The starting design is a 115-residue nanobody that sits with all three CDRs against a helix and the neighbouring loops of its target, a Mut7-C RNase domain-containing protein from Flavobacteriaceae. All structures and binding effects described here are computed, not measured.

Target sequence: MASATLNRRLRKFSESLFSKYKRSNKLPSTIIGVEHHEIQAVDHSGKYPKDLCTKLETELLKIAPLGEKGIDNYVGCCCEVRASNQLILLRLSIPISDLKFTRAIRPRTGQTIKRCQNCKQVFG

Starting design: QVQLQESGGGLVQAGGSLRLSCAVSGIAVSLIVAYWYRQAPGKQRELVAIILPDGSTYYADSAKGRFTISRDNTKNTVYLQMDNLKPEDTAVYYCNAYHRYTTYWGQGTQVTVSS

Numbering runs sequentially along each chain, not by an antibody scheme. In CDR1, V33 touches target L61, while Y35 hydrogen-bonds to the L61 backbone and rests on target A64 and P65. In CDR2, I50, L52 and Y58 gather around target K62. In CDR3, Y98 hydrogen-bonds to target E57, Y101 reaches the target loop around K50, and T103 meets target P65.

## Trial 1: positions 50 and 98

Q: What happens with I50->E in CDR2 and Y98->F in CDR3?

A: Computed binding goes down sharply, and the variant cannot be placed reliably. Glutamate puts a charge where isoleucine lay against target K62, and phenylalanine lacks the hydroxyl that bonded to target E57. Either could be responsible. The starting design remains the working design.

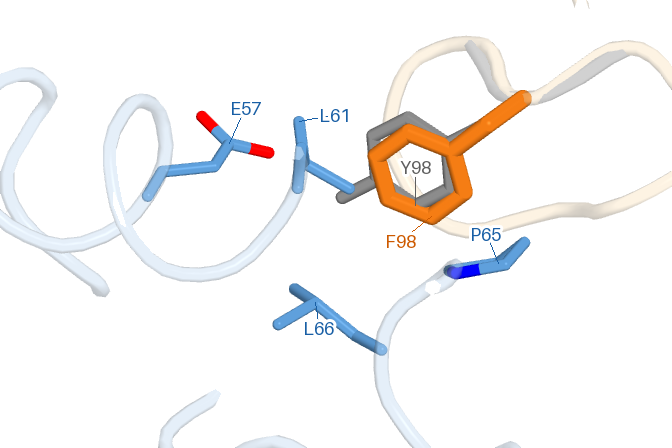
Y98->F overlaid on the earlier pose, with the old side chain gray, the new one orange, and target E57, L61, P65 and L66 blue. Each close-up shows one of several predicted models, with close polar atoms joined by dashes; some don't hold up in repeat predictions, and the text doesn't count them.

## Trial 2: positions 33 and 101

Q: How do V33->L in CDR1 and Y101->A in CDR3 fare?

A: The variant is a far poorer predicted binder, with no dependable pose. Leucine adds bulk beside target L61. Alanine probably cannot fill the space where tyrosine lay on target Y48, K50 and L66.

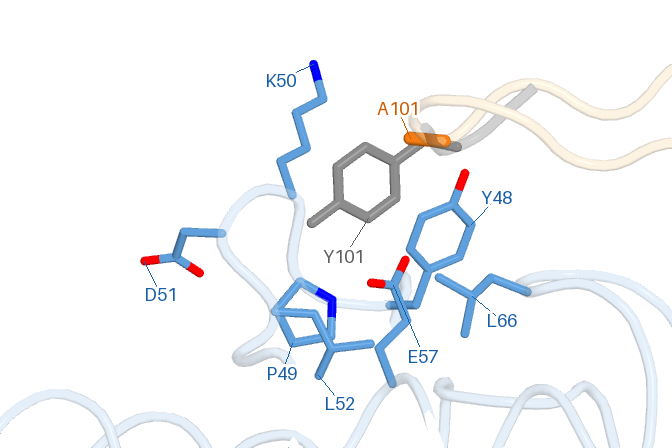
Y101->A beside target Y48, K50, L52 and L66.

## Trial 3: positions 33 and 58

Q: What about two aspartates, V33->D and Y58->D?

A: They come out far behind in the prediction, and the placement is uncertain. Aspartate might attract target K62, but it lacks the reach and flat surface of the tyrosine that hydrogen-bonded and packed there. At position 33, a charge beside nonpolar target L61 may also be costly.

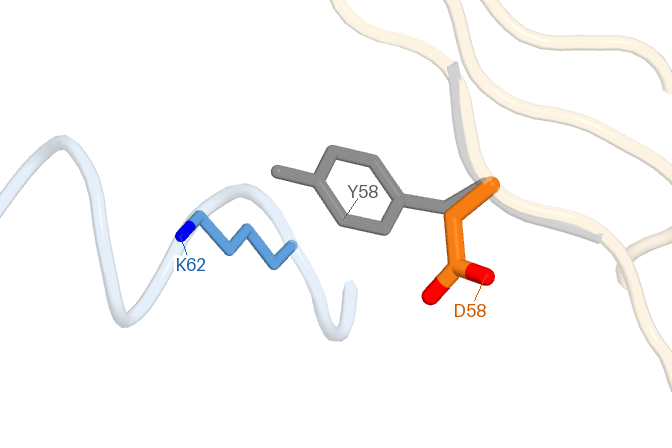
Y58->D near target K62, overlaid on the earlier pose.

## Trial 4: positions 35 and 101

Q: Where do Y35->E and Y101->L lead?

A: The modelled interface deteriorates badly, leaving no trustworthy arrangement. Charged glutamate seems ill suited to target A64 and P65, where the Y35 ring lay. Leucine stays hydrophobic but changes the shape offered to target Y48, K50 and L66.

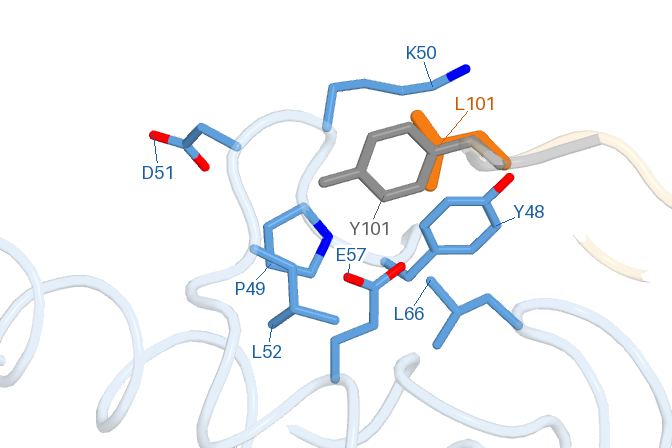
Y101->L on the earlier pose, with target Y48, K50, L52 and L66.

## Trial 5: positions 50 and 101

Q: What do larger rings do, as in I50->W and Y101->W?

A: The variant is far inferior by the score, and its position is unresolved. Tryptophan may be too bulky for isoleucine's place against target K62, for tyrosine's place among target Y48, K50 and L66, or for both.

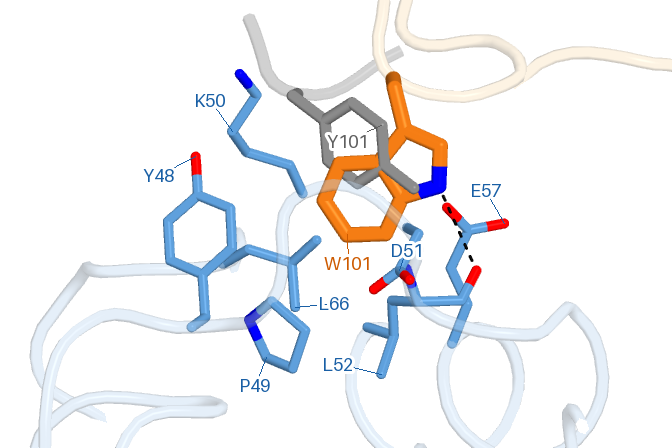
Y101->W among target Y48, K50, L52 and L66.

## Trial 6: positions 58 and 103

Q: And Y58->H in CDR2 with T103->W in CDR3?

A: Computed binding goes down steeply, with no credible pose. The shorter histidine may miss tyrosine's hydrogen bond to target K62, while tryptophan may crowd target P65, where a small threonine sat.

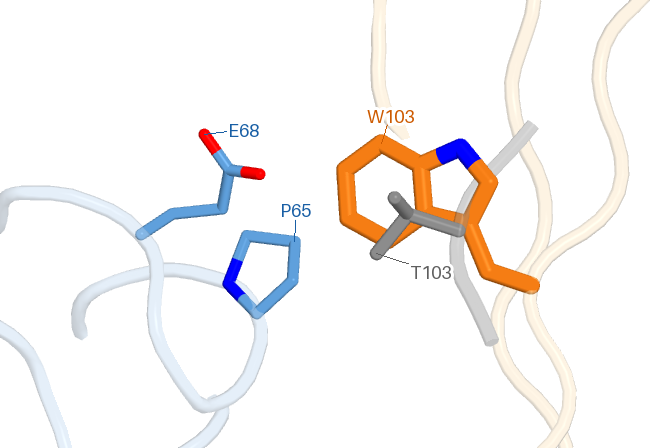
T103->W next to target P65 and E68.

## Trial 7: positions 53 and 58

Q: What follows from two arginines in CDR2, P53->R and Y58->R?

A: This is a better predicted binder, and it becomes the working design. P53 had no steady contact, whereas R53 forms a salt bridge with target E57. R58 still lies against target K62, but trades a hydrogen bond for a close approach of like charges. The salt bridge plausibly outweighs that repulsion, though neither replacement is tested alone.

Elsewhere, binder L52 gains contact with target L61 as V33 loses it, and Y101 loses its hydrogen bond to the target K50 backbone.

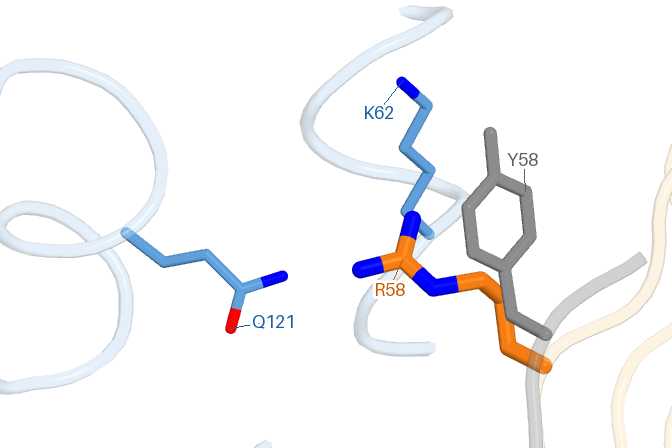
Y58->R with target K62 and Q121.

## Trial 8: positions 35 and 98

Q: How does this working design respond to Y35->V and Y98->F?

A: The modelled interface deteriorates greatly, and no pose is convincing. Both replacements remove hydroxyls, giving up the hydrogen bonds to the target's L61 backbone and E57. Valine also offers much less surface to target A64 and P65.

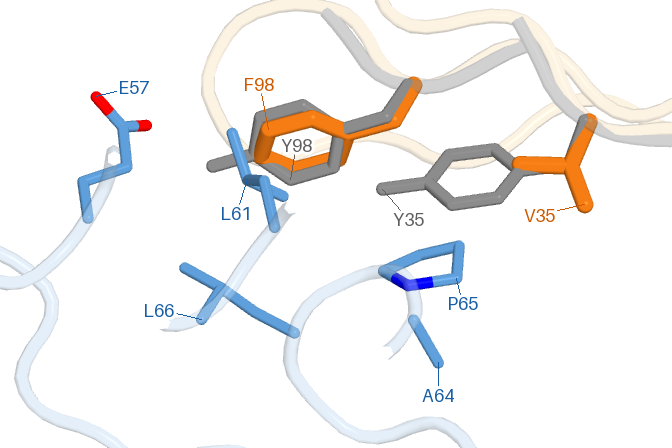
Y35->V and Y98->F on the earlier pose, with target E57, L61, A64, P65 and L66.

## Trial 9: positions 96 and 103

Q: What comes of N96->L and T103->G, both in CDR3?

A: Computed binding is about level, so neither is kept. Leucine settles against target P65, which asparagine only grazed, but glycine gives up threonine's contact with that proline. Binder Y101 also loses its packing on target Y48 and K50. Gains and losses may cancel.

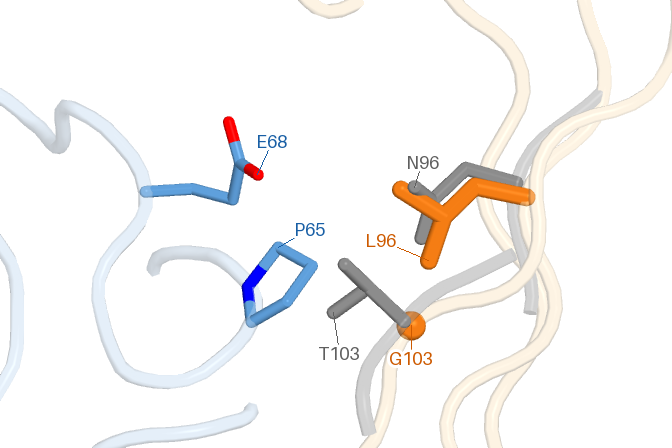
N96->L and T103->G near target P65 and E68.

## Trial 10: positions 35 and 50

Q: What is the effect of Y35->L with I50->F?

A: The pair comes out far behind in the prediction, without a reliable placement. Leucine cannot reproduce tyrosine's hydrogen bond to the target L61 backbone, and a rigid phenyl ring may fit against target K62 less well than isoleucine.

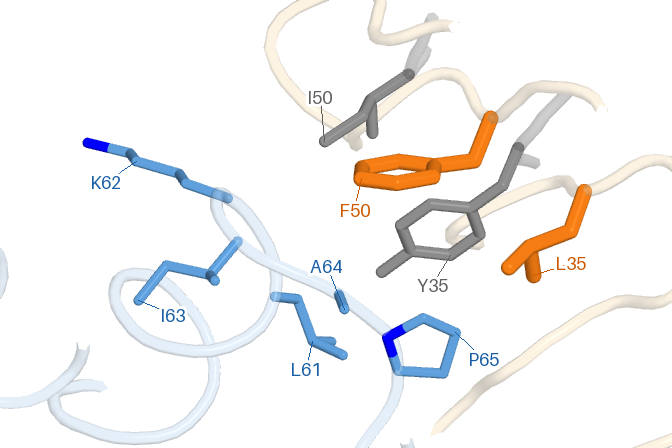
Y35->L and I50->F with target L61, K62, A64 and P65.

## Trial 11: positions 58 and 98

Q: How about R58->W and Y98->S?

A: This is a much poorer predicted binder, with its pose in doubt. Tryptophan removes the like charge beside target K62. Serine keeps a hydroxyl, but is probably too short to reach target E57 or cover target L61, P65 and L66 as tyrosine did.

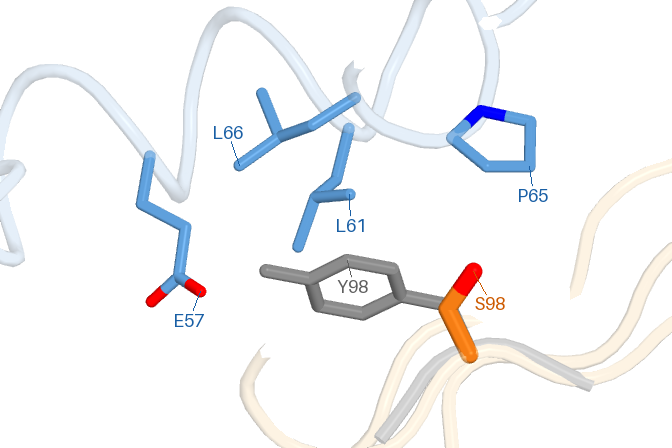
Y98->S on the earlier pose, with target E57, L61, P65 and L66.

## Trial 12: positions 35 and 52

Q: What do Y35->F in CDR1 and L52->Y in CDR2 bring?

A: Computed binding goes down heavily, and no clear arrangement emerges. Phenylalanine keeps the ring but cannot bond to the target L61 backbone. Tyrosine may also be too large where binder L52 lay on target L61 and K62.

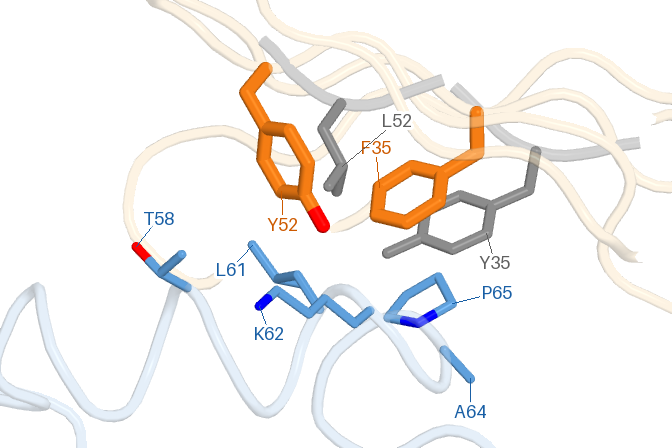
Y35->F and L52->Y with target T58, L61, K62, A64 and P65.

## Trial 13: positions 35 and 101

Q: How do two flexible side chains perform, with Y35->M and Y101->K?

A: They are far inferior by the score, and the variant finds no settled position. Methionine lacks both the ring that lay on target A64 and P65 and the hydroxyl that bonded to target L61. Lysine brings a positive charge toward target K50, which may repel it.

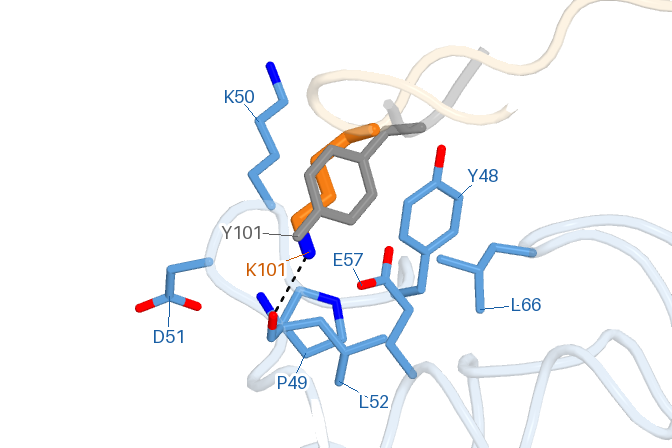
Y101->K beside target Y48, K50, L52 and L66.

## Trial 14: positions 35 and 103

Q: What if Y35->F is paired with T103->I instead?

A: The modelled interface deteriorates severely, with no dependable pose. Isoleucine is a modest enlargement beside target P65, so suspicion falls on the lost hydrogen bond from Y35 to target L61, although the pairing prevents proof.

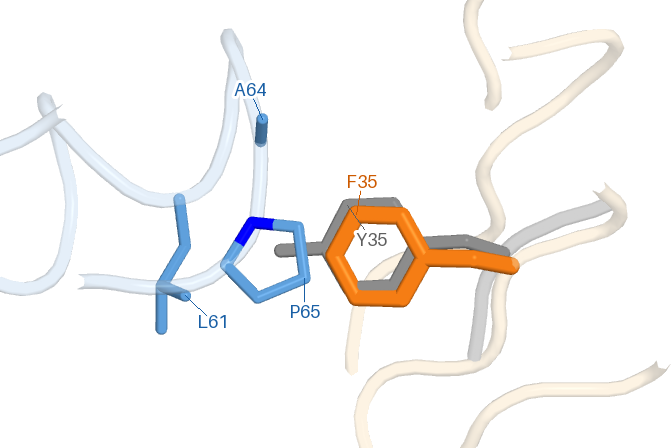
Y35->F with target L61, A64 and P65.

## Trial 15: positions 52 and 101

Q: Where do two methionines lead, L52->M and Y101->M?

A: They come out ahead in the prediction, and both join the working design. M52 keeps leucine's contacts with target L61 and K62 and adds target T58. M101 still lies on target Y48, K50 and L66, without tyrosine's hydrogen bonds to target Y48 and L52. Those bonds therefore appear dispensable here, and a flexible, unbranched, nonpolar chain may simply adapt well to both sites.

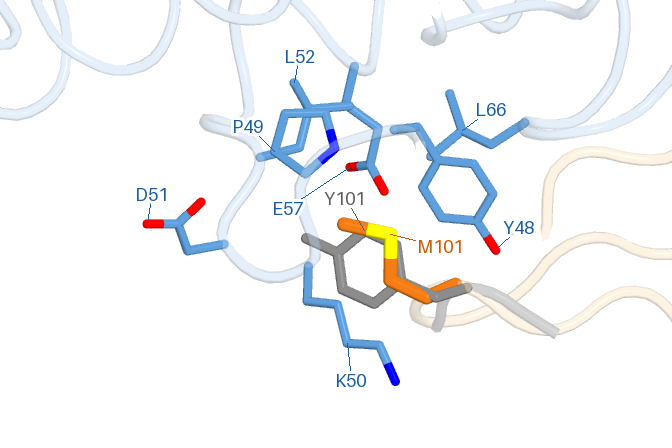
Y101->M among target Y48, K50, L52 and L66.

## Trial 16: positions 96 and 103

Q: What happens when N96->L returns, now with T103->S?

A: The modelled interface improves, and both replacements are kept. Leucine again turns a glancing touch on target P65 into packing, while serine only brushes the proline that threonine lay against. Binder M101 loses contact with target L66. Serine may steady CDR3 more than glycine did in trial 9, but the working design has also changed, so the contacts leave the difference unexplained.

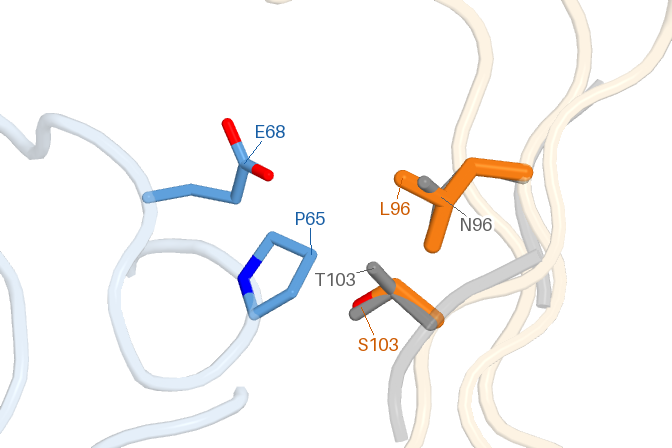
N96->L and T103->S near target P65 and E68.

## What the target wants

The best design overall comes from trial 16 and carries L52->M, P53->R, Y58->R, N96->L, Y101->M and T103->S. It is a far better predicted binder than the start, with an interface modelled at moderate confidence.

Final design: QVQLQESGGGLVQAGGSLRLSCAVSGIAVSLIVAYWYRQAPGKQRELVAIIMRDGSTRYADSAKGRFTISRDNTKNTVYLQMDNLKPEDTAVYYCLAYHRMTSYWGQGTQVTVSS

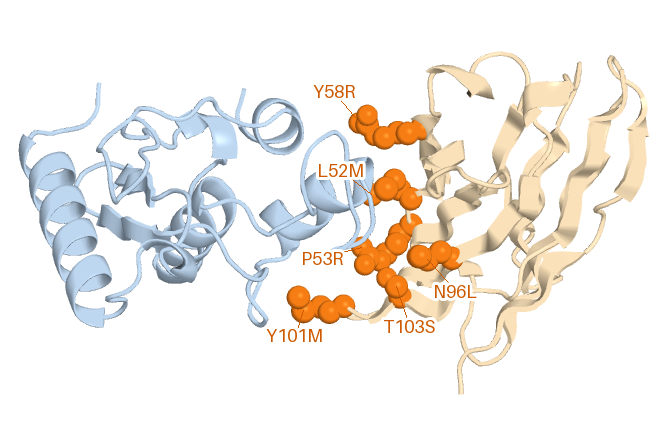
The whole final complex, with the target pale blue, the binder pale orange, and side chains that differ from the start as orange spheres.

The predictions favor tyrosines at binder positions 35 and 98. Their rings cover the nonpolar patch around target P65, and their hydroxyls reach the target's L61 backbone and E57. Every variant replacing either falls far behind, though always with a second replacement present.

Around that core, they favor medium-sized nonpolar side chains: I50 on target K62, M52 on target L61 and K62, L96 on target P65, and M101 on target Y48 and K50. Hydrophobicity alone may not suffice at position 101, since the leucine and tryptophan variants fare poorly. The arginines at 53 and 58 are favored as a pair, but their roles are uncertain: the R53 salt bridge is not among the final design's steady contacts, and R58 remains close to the like charge of target K62.

The paired results argue against losing either core tyrosine, against acidic residues at binder positions 33, 35, 50 and 58, and against bulky rings at 50, 52 and 103.